A tryptophan on a strand, with two phenylalanines nearby, marks the binding site on this target, a nuclear transport factor 2 family protein from Streptomyces. The binder is a nanobody. All structures and binding effects here are computed predictions; none has been measured.

Target sequence: MKPTHEDTVEIARVLALWGHIMDDRELGRLGEVLTEDAEWDGSVFGFEPVVGLESIASVLGADGHASAHHTTNIVVSEGPGDEARVRSKALGVVDGGTVVSVAYADDLRRTADGWRISKRVIQVK

Starting nanobody: QVQLVESGGGLVQAGGSLRLSCAASGFISNPKAVAWYRQAPGKEREWVAAIIIVLGLKKYADSVKGRFTISRDNAKNTVYLQMNSLKPEDTAVYYCYVMADRQYWGQGTQVTVSA

Here is the predicted structure of the unmutated complex.
Amino acid sequence: MKPTHEDTVEIARVLALWGHIMDDRELGRLGEVLTEDAEWDGSVFGFEPVVGLESIASVLGADGHASAHHTTNIVVSEGPGDEARVRSKALGVVDGGTVVSVAYADDLRRTADGWRISKRVIQVK
Amino acid sequence: QVQLVESGGGLVQAGGSLRLSCAASGFISNPKAVAWYRQAPGKEREWVAAIIIVLGLKKYADSVKGRFTISRDNAKNTVYLQMNSLKPEDTAVYYCYVMADRQYWGQGTQVTVSA
């Protein structure tokens, strides 16, 4: 679908909410930003995709993560069916001031309750 | 040149434990992920455990899940692999890997698990 300007604003809000959920470790709120069947693809790091809200929550560790999560460089484009394509950067601040950056290639789905991430592919570019 | 240096390998009896450490000899910019790989003689190198640093996402190979724990000490910038309930099948050279602006590999540390 071709997202409207209003869709683009809501999509940006969902991606920003992800950062707050991660910073606050509110993993019970992942359903506000992910679909129930969401796929998390970290194959660039050599592991199989993680599918489903509960499975994704289970692999998010309590240690070794960034202390601050920022979503930046958000570009929303047309996707298939009821979905939009979204490119963004994840910028993380880690203890001691180290900065890490990865890219996301996302599919977002328009649901009855708003936009949700249905697939997230982590990229190292 | 920045190098990864593994330590903590050695000979251990089945059922025992070892803790591997990996430290960088200098600064690594934008360390996106850290991992441990292993390679047994005559076999392909295989992924063992990883952390995606920005997320703290940890993943383990099925063969080590529940027995191995990857961790990172941000203050020391050191990556660990705690290996418990070791089996002869875990015998391999273990390599530290960091994915950053470029890829870094350690030279490896031997782990030998005797029956």

Numbering runs sequentially along each chain, not by an antibody scheme. Each round mutates the incumbent, the best nanobody so far, and is judged against it.

Q: The nanobody's V54, in CDR2, lies against target V100 and V102, and its backbone hydrogen-bonds to H69. Would V54G bind more tightly or more loosely?

A: Much more loosely, by prediction, with no reliable pose. Glycine probably gives up a useful hydrophobic contact and makes the loop floppier. The starting design stays.

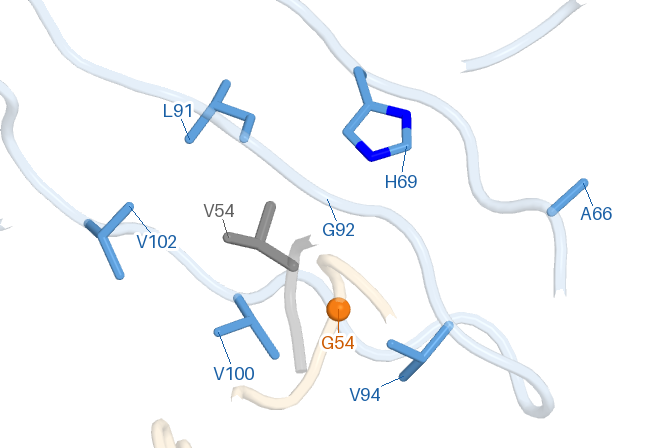
V54G near target H69, V100 and V102, with the old side chain gray, the new one orange and target residues blue. Throughout, dashed lines are the polar contacts of just the one model drawn; the text follows the consensus of the predictions, so the two can differ.

Q: In CDR1, N30 touches target V100 and S101 and hydrogen-bonds to the S101 backbone. Would N30T make binding worse or better?

A: Worse, as modelled, and the placement becomes uncertain. Threonine may be too short to reach the backbone as asparagine's amide does. The mutation is dropped.

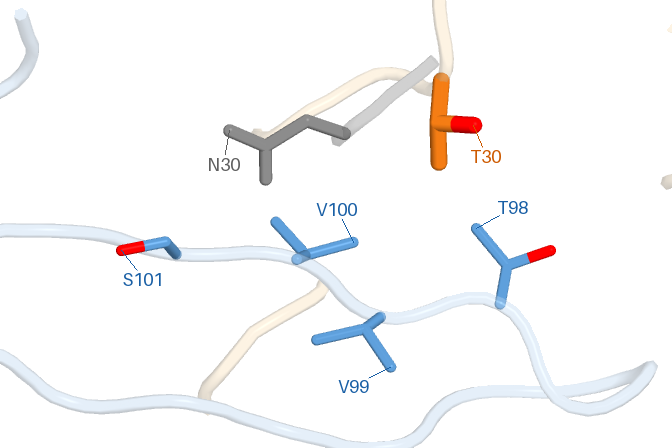
N30T beside target V100 and S101.

Q: I52 in CDR2 rests on target F45 and F47, and M99 in CDR3 on target F45 and V124. Is I52F+M99Y beneficial, detrimental or neutral?

A: Strongly detrimental in the prediction, which finds no dependable complex. Two new rings might crowd target F45, but neither can be blamed separately. Neither is kept.

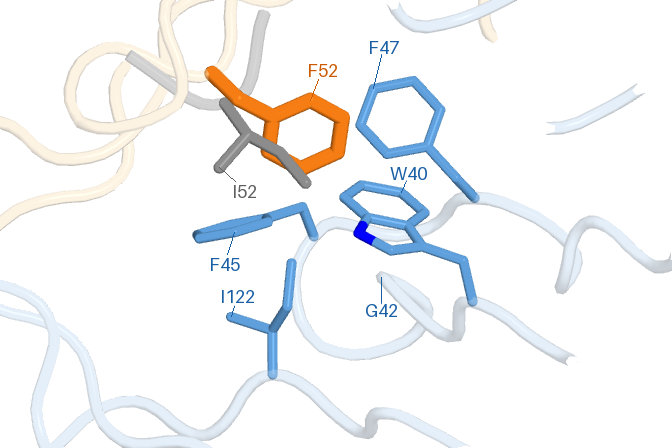
I52F near target W40, F45, F47 and I122.

Q: G56 in CDR2 only grazes target V59, G61, G64 and H65. Does G56D tighten or loosen binding?

A: It is predicted to loosen it, leaving the pose unresolved. Aspartate would bring a negative charge near target D63, and repulsion is a plausible cause. Glycine stays for now.

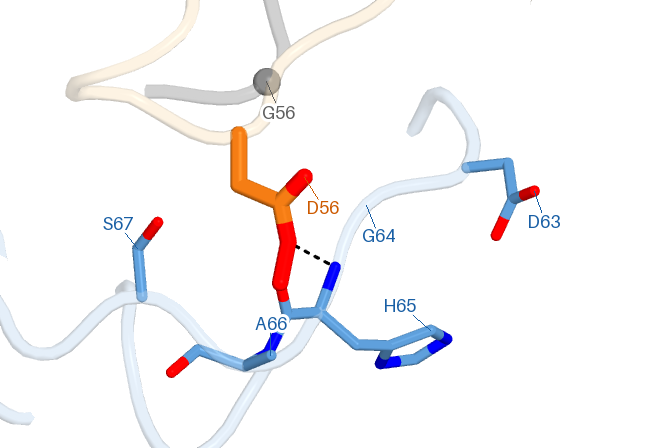
G56D beside target D63, G64 and H65.

Q: L57 in CDR2 sits against target W40, F47 and V59. Would L57W be worse or better?

A: Better, as computed. Tryptophan keeps those partners and also reaches target G42, V50 and I122, so its broad ring seems to fill a hydrophobic hollow that leucine only partly occupies. Elsewhere, nanobody K32 gains contact with target F45, while W47, V54 and M99 give up some packing. This becomes the incumbent.

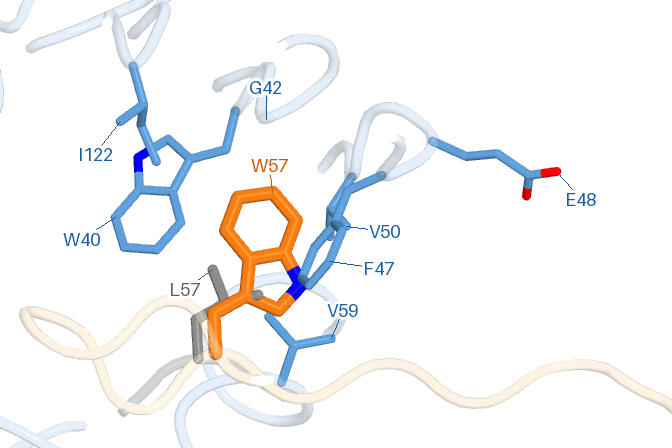
L57W among target W40, G42, F47, V50, V59 and I122.

Q: G56 skims the target loop from L60 to H65. K59, also in CDR2, touches target F47 and forms a salt bridge with E48. Which label fits G56S+K59Q: beneficial, detrimental or neutral?

A: Beneficial, by prediction. S56 settles against target G61 and hydrogen-bonds to the G61 and D63 backbones. Q59 trades the salt bridge for a hydrogen bond to the E48 backbone, and nanobody K58 now bonds backbone to backbone with target V59. Neutral polar groups appear to suit these exposed stretches of main chain, though the credit cannot be divided. Both mutations carry forward.

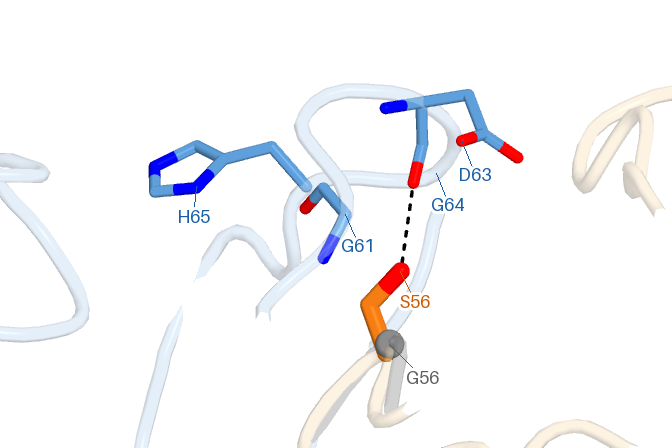
G56S beside target G61, D63, G64 and H65.

Q: A33 in CDR1 touches target F45, and W57 contacts target W40, D41, G42, F47, V50, V59 and I122. Would A33G+W57Y hold more tightly or more loosely?

A: Far more loosely, the model suggests, with no trustworthy pose. Tyrosine may fill the hollow poorly and bury a hydroxyl, while glycine removes a methyl contact. Either could be responsible, and the incumbent stands.

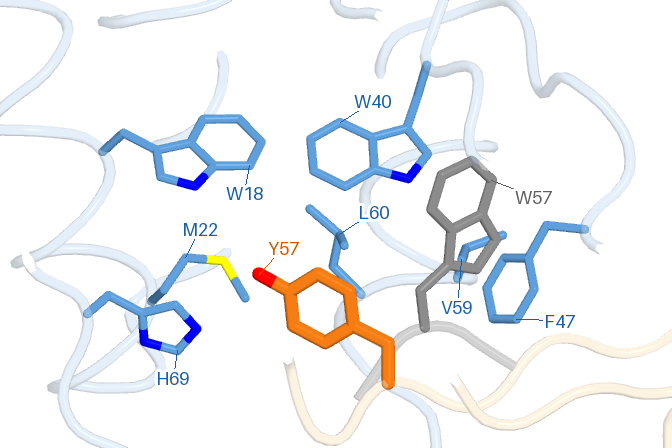
W57Y near target W40, F47, V59 and L60.

Q: I52 still rests on target F45 and F47. Would I52F alone make the incumbent worse or better?

A: Better, in the prediction. The ring keeps target F45, leaves F47 and reaches V102 and I122, apparently extending the hydrophobic packing. Nanobody W47 and V54 gain hydrogen bonds to the backbones of target F45 and A66 respectively, and L55 meets target M22, although K32 and S56 lose some contacts. I52F is adopted. This casts suspicion on M99Y in the earlier pair, but the surrounding CDR2 has also changed since then.

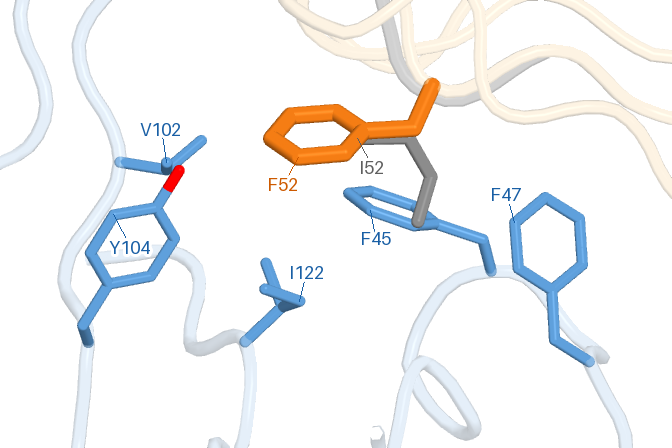
I52F among target F45, F47, V102, Y104 and I122.

Q: In CDR1, P31 lies on target T98 and V100, and A33 on target F45. Is P31H+A33F beneficial, detrimental or neutral?

A: Detrimental, as modelled. F33 touches both target F45 and F47, but H31 hardly meets proline's former partners, and nanobody W47 loses its hydrogen bond to the target. Proline's shape may matter, or the added ring may disturb its neighbours. The pair is set aside.

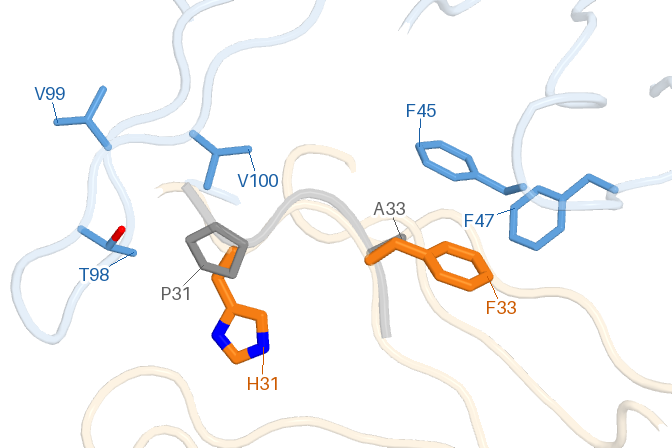
P31H+A33F with target F45, F47, T98 and V100.

Q: F52 contacts target F45, V102 and I122, while W57 fills the hollow by target W40, F47 and V50. Does F52L+W57V bind more tightly or more loosely?

A: Much more loosely, by prediction. L52 touches target W40, F45, F47 and I122 but loses V102. V57 picks up target L60 but loses G42, V50 and I122. In CDR1, K32 gains contacts while P31 lifts away. The smaller side chains probably leave the site underfilled, so both rings stay.

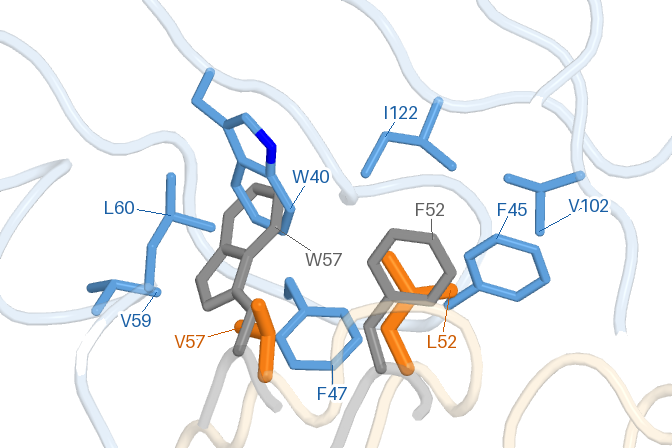
F52L+W57V among target W40, F45, F47, V59 and I122.

Q: The nanobody's Q59 leans on target F47 and hydrogen-bonds to the E48 backbone. Would Q59M be worse or better?

A: Far worse, as computed, with no convincing pose. Methionine is similar in size but cannot donate that hydrogen bond. A polar tip, which the original lysine also has, seems important here. Glutamine stays.

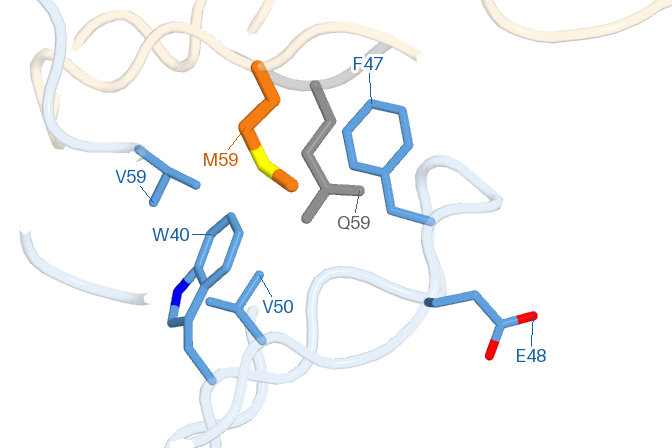
Q59M near target F47, E48 and V50.

Q: P31 rests on target T98 and V100, and A50 in CDR2 touches target F47. Would you call P31M+A50I beneficial, detrimental or neutral?

A: Strongly detrimental in the model, which cannot place this variant reliably. Isoleucine may crowd target F47, or losing proline may relax CDR1; the pair cannot separate these explanations. Both are dropped.

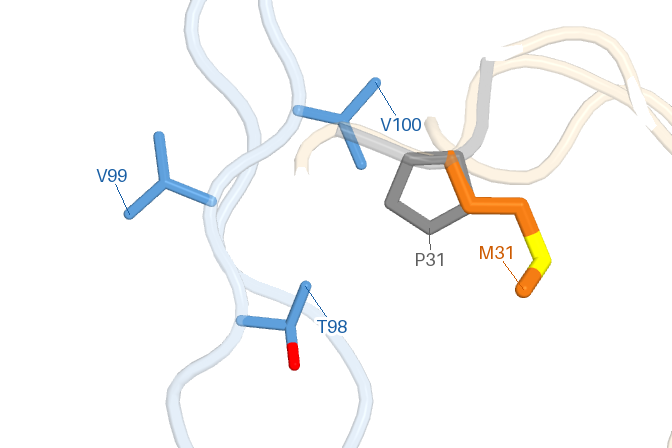
P31M, laid onto the incumbent's pose, beside target T98, V99 and V100.

Q: N30 touches target V100 and bonds to the S101 backbone, and F52 sits among target F45, V102 and I122. Is N30F+F52R a tighter or looser binder?

A: A far looser one is predicted, with no settled pose. Phenylalanine cannot make asparagine's hydrogen bond, and arginine would put a charge among hydrophobic residues. Either might be enough, and the incumbent remains.

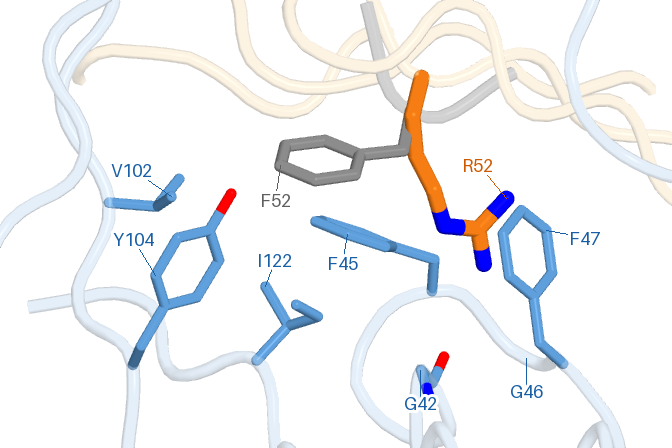
F52R, laid onto the incumbent's pose, near target F45, F47, V102 and I122.

Q: K32 in CDR1 lies along target V100, V102 and V124, and A50 touches target F47. Would K32L+A50P make binding worse or better?

A: Worse, by prediction. L32 swaps target V100 for F45, and P50 still meets target F47. However, nanobody W47 loses its hydrogen bond and its contact with F47, and P31 slips off target T98. Proline may distort the strand leading into CDR2, though leucine could share the blame. Neither is kept.

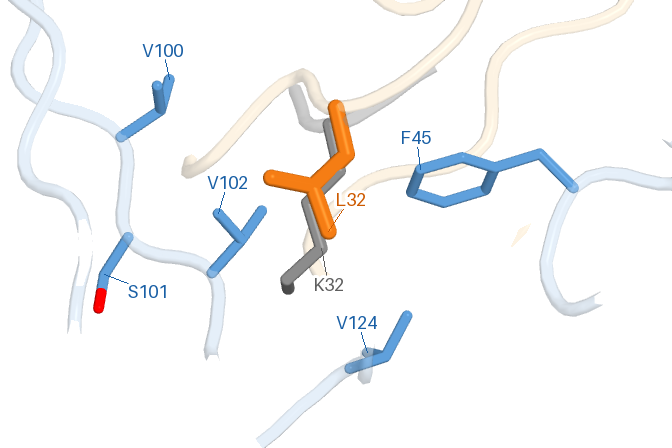
K32L among target F45, V100, V102 and V124.

Q: V54 now nestles against target G92 and V100, its backbone hydrogen-bonded to A66 and H69. Is V54K beneficial, detrimental or neutral?

A: Strongly detrimental, as modelled, and no credible pose emerges. Together with the glycine result, this suggests a snug spot for a compact hydrophobic side chain, with lysine too long and too charged. Valine stays.

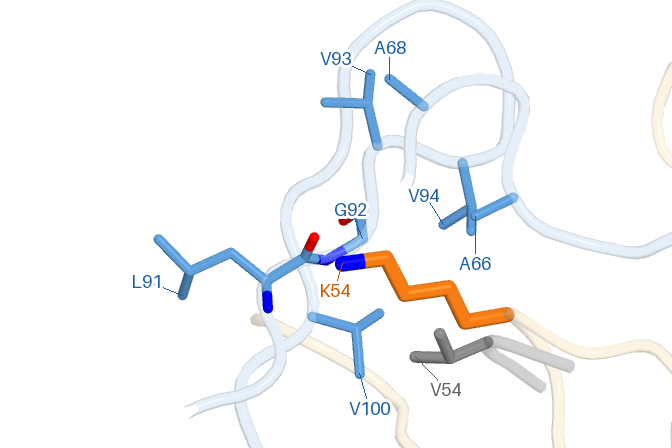
V54K, laid onto the incumbent's pose, near target A66, G92, V94 and V100.

Q: K58 in CDR2 makes a backbone-to-backbone hydrogen bond with target V59. Would K58I bind more tightly or more loosely?

A: Neither; it is expected to bind about as well. Isoleucine keeps the bond, and nanobody F52 gains contact with target F47. A position that works through its main chain probably depends little on its side chain. The incumbent keeps lysine.

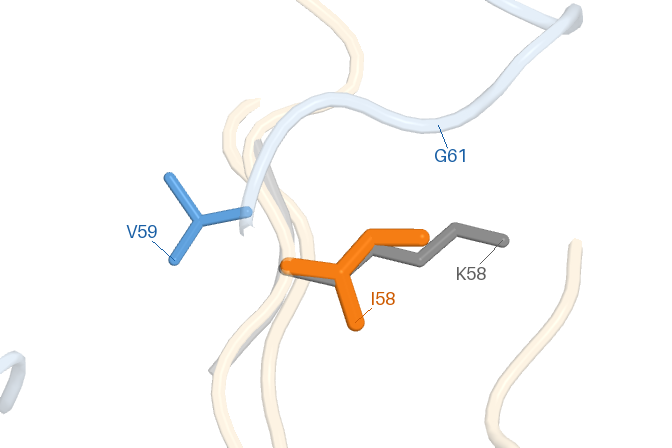
K58I beside target V59 and G61.

Q: S56 touches target G61 and H65 and hydrogen-bonds to the G61 and D63 backbones. Would S56T be worse or better?

A: Neither, in the prediction. Threonine preserves these contacts and adds a hydrogen bond to the target H65 backbone, with no clear benefit. Either small hydroxyl side chain seems to serve, and serine stays.

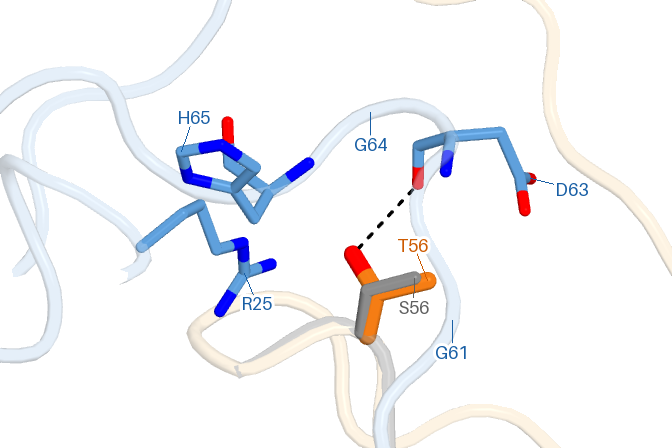
S56T beside target G61, D63, G64 and H65.

Q: W57 occupies the hollow by target W40, F47 and V50, while Q59 touches target F47 and bonds to the E48 backbone. Which label suits W57K+Q59K: beneficial, detrimental or neutral?

A: Strongly detrimental, as computed, with no dependable pose. Earlier incumbents carry K59, so the likelier cause is replacing the large ring with a charge in a hydrophobic hollow, though this round does not isolate it. Both are discarded.

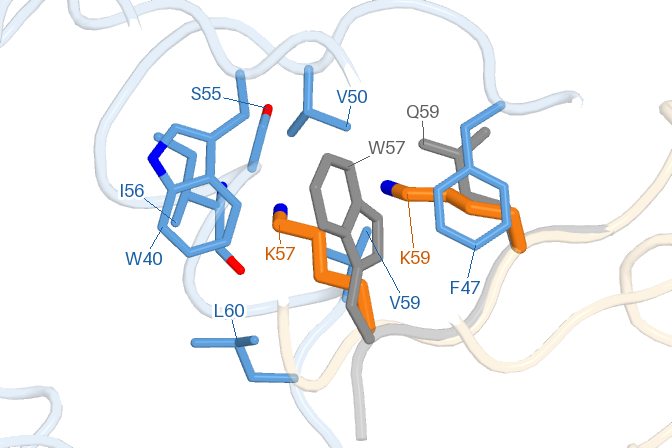
W57K+Q59K, laid onto the incumbent's pose, near target W40, F47, V50 and V59.

The best design overall carries I52F+G56S+L57W+K59Q, all in CDR2. It is predicted to bind far better than the starting nanobody, and its interface is modelled with confidence.

Final nanobody: QVQLVESGGGLVQAGGSLRLSCAASGFISNPKAVAWYRQAPGKEREWVAAIFIVLSWKQYADSVKGRFTISRDNAKNTVYLQMNSLKPEDTAVYYCYVMADRQYWGQGTQVTVSA

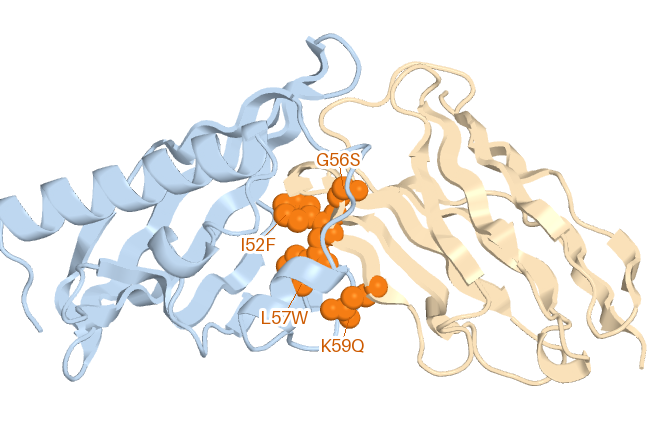
The whole final complex, with the target pale blue, the nanobody pale orange and the side chains that differ from the start as orange spheres.

Q: What does this target want from a binder?

A: The predictions favor a CDR2 that fills the hydrophobic surface around target W40, F45, F47 and I122 with large rings: tryptophan at nanobody position 57 and phenylalanine at 52. They favor compact valine at 54, against target G92 and V100.

Around that core, they favor neutral polar side chains that bond to the target's backbone: serine or threonine at nanobody position 56, glutamine at 59 and asparagine at 30. Position 58 accepts lysine or isoleucine. Nanobody P31, K32, A33, A50 and M99 are best left alone, though the evidence comes only from paired mutations.

The predictions disfavor glycine or lysine at 54, aspartate at 56, threonine at 30 and methionine at 59. Smaller or charged replacements for the rings at 52 and 57 also look best avoided, since every pair containing one is predicted to bind far more weakly.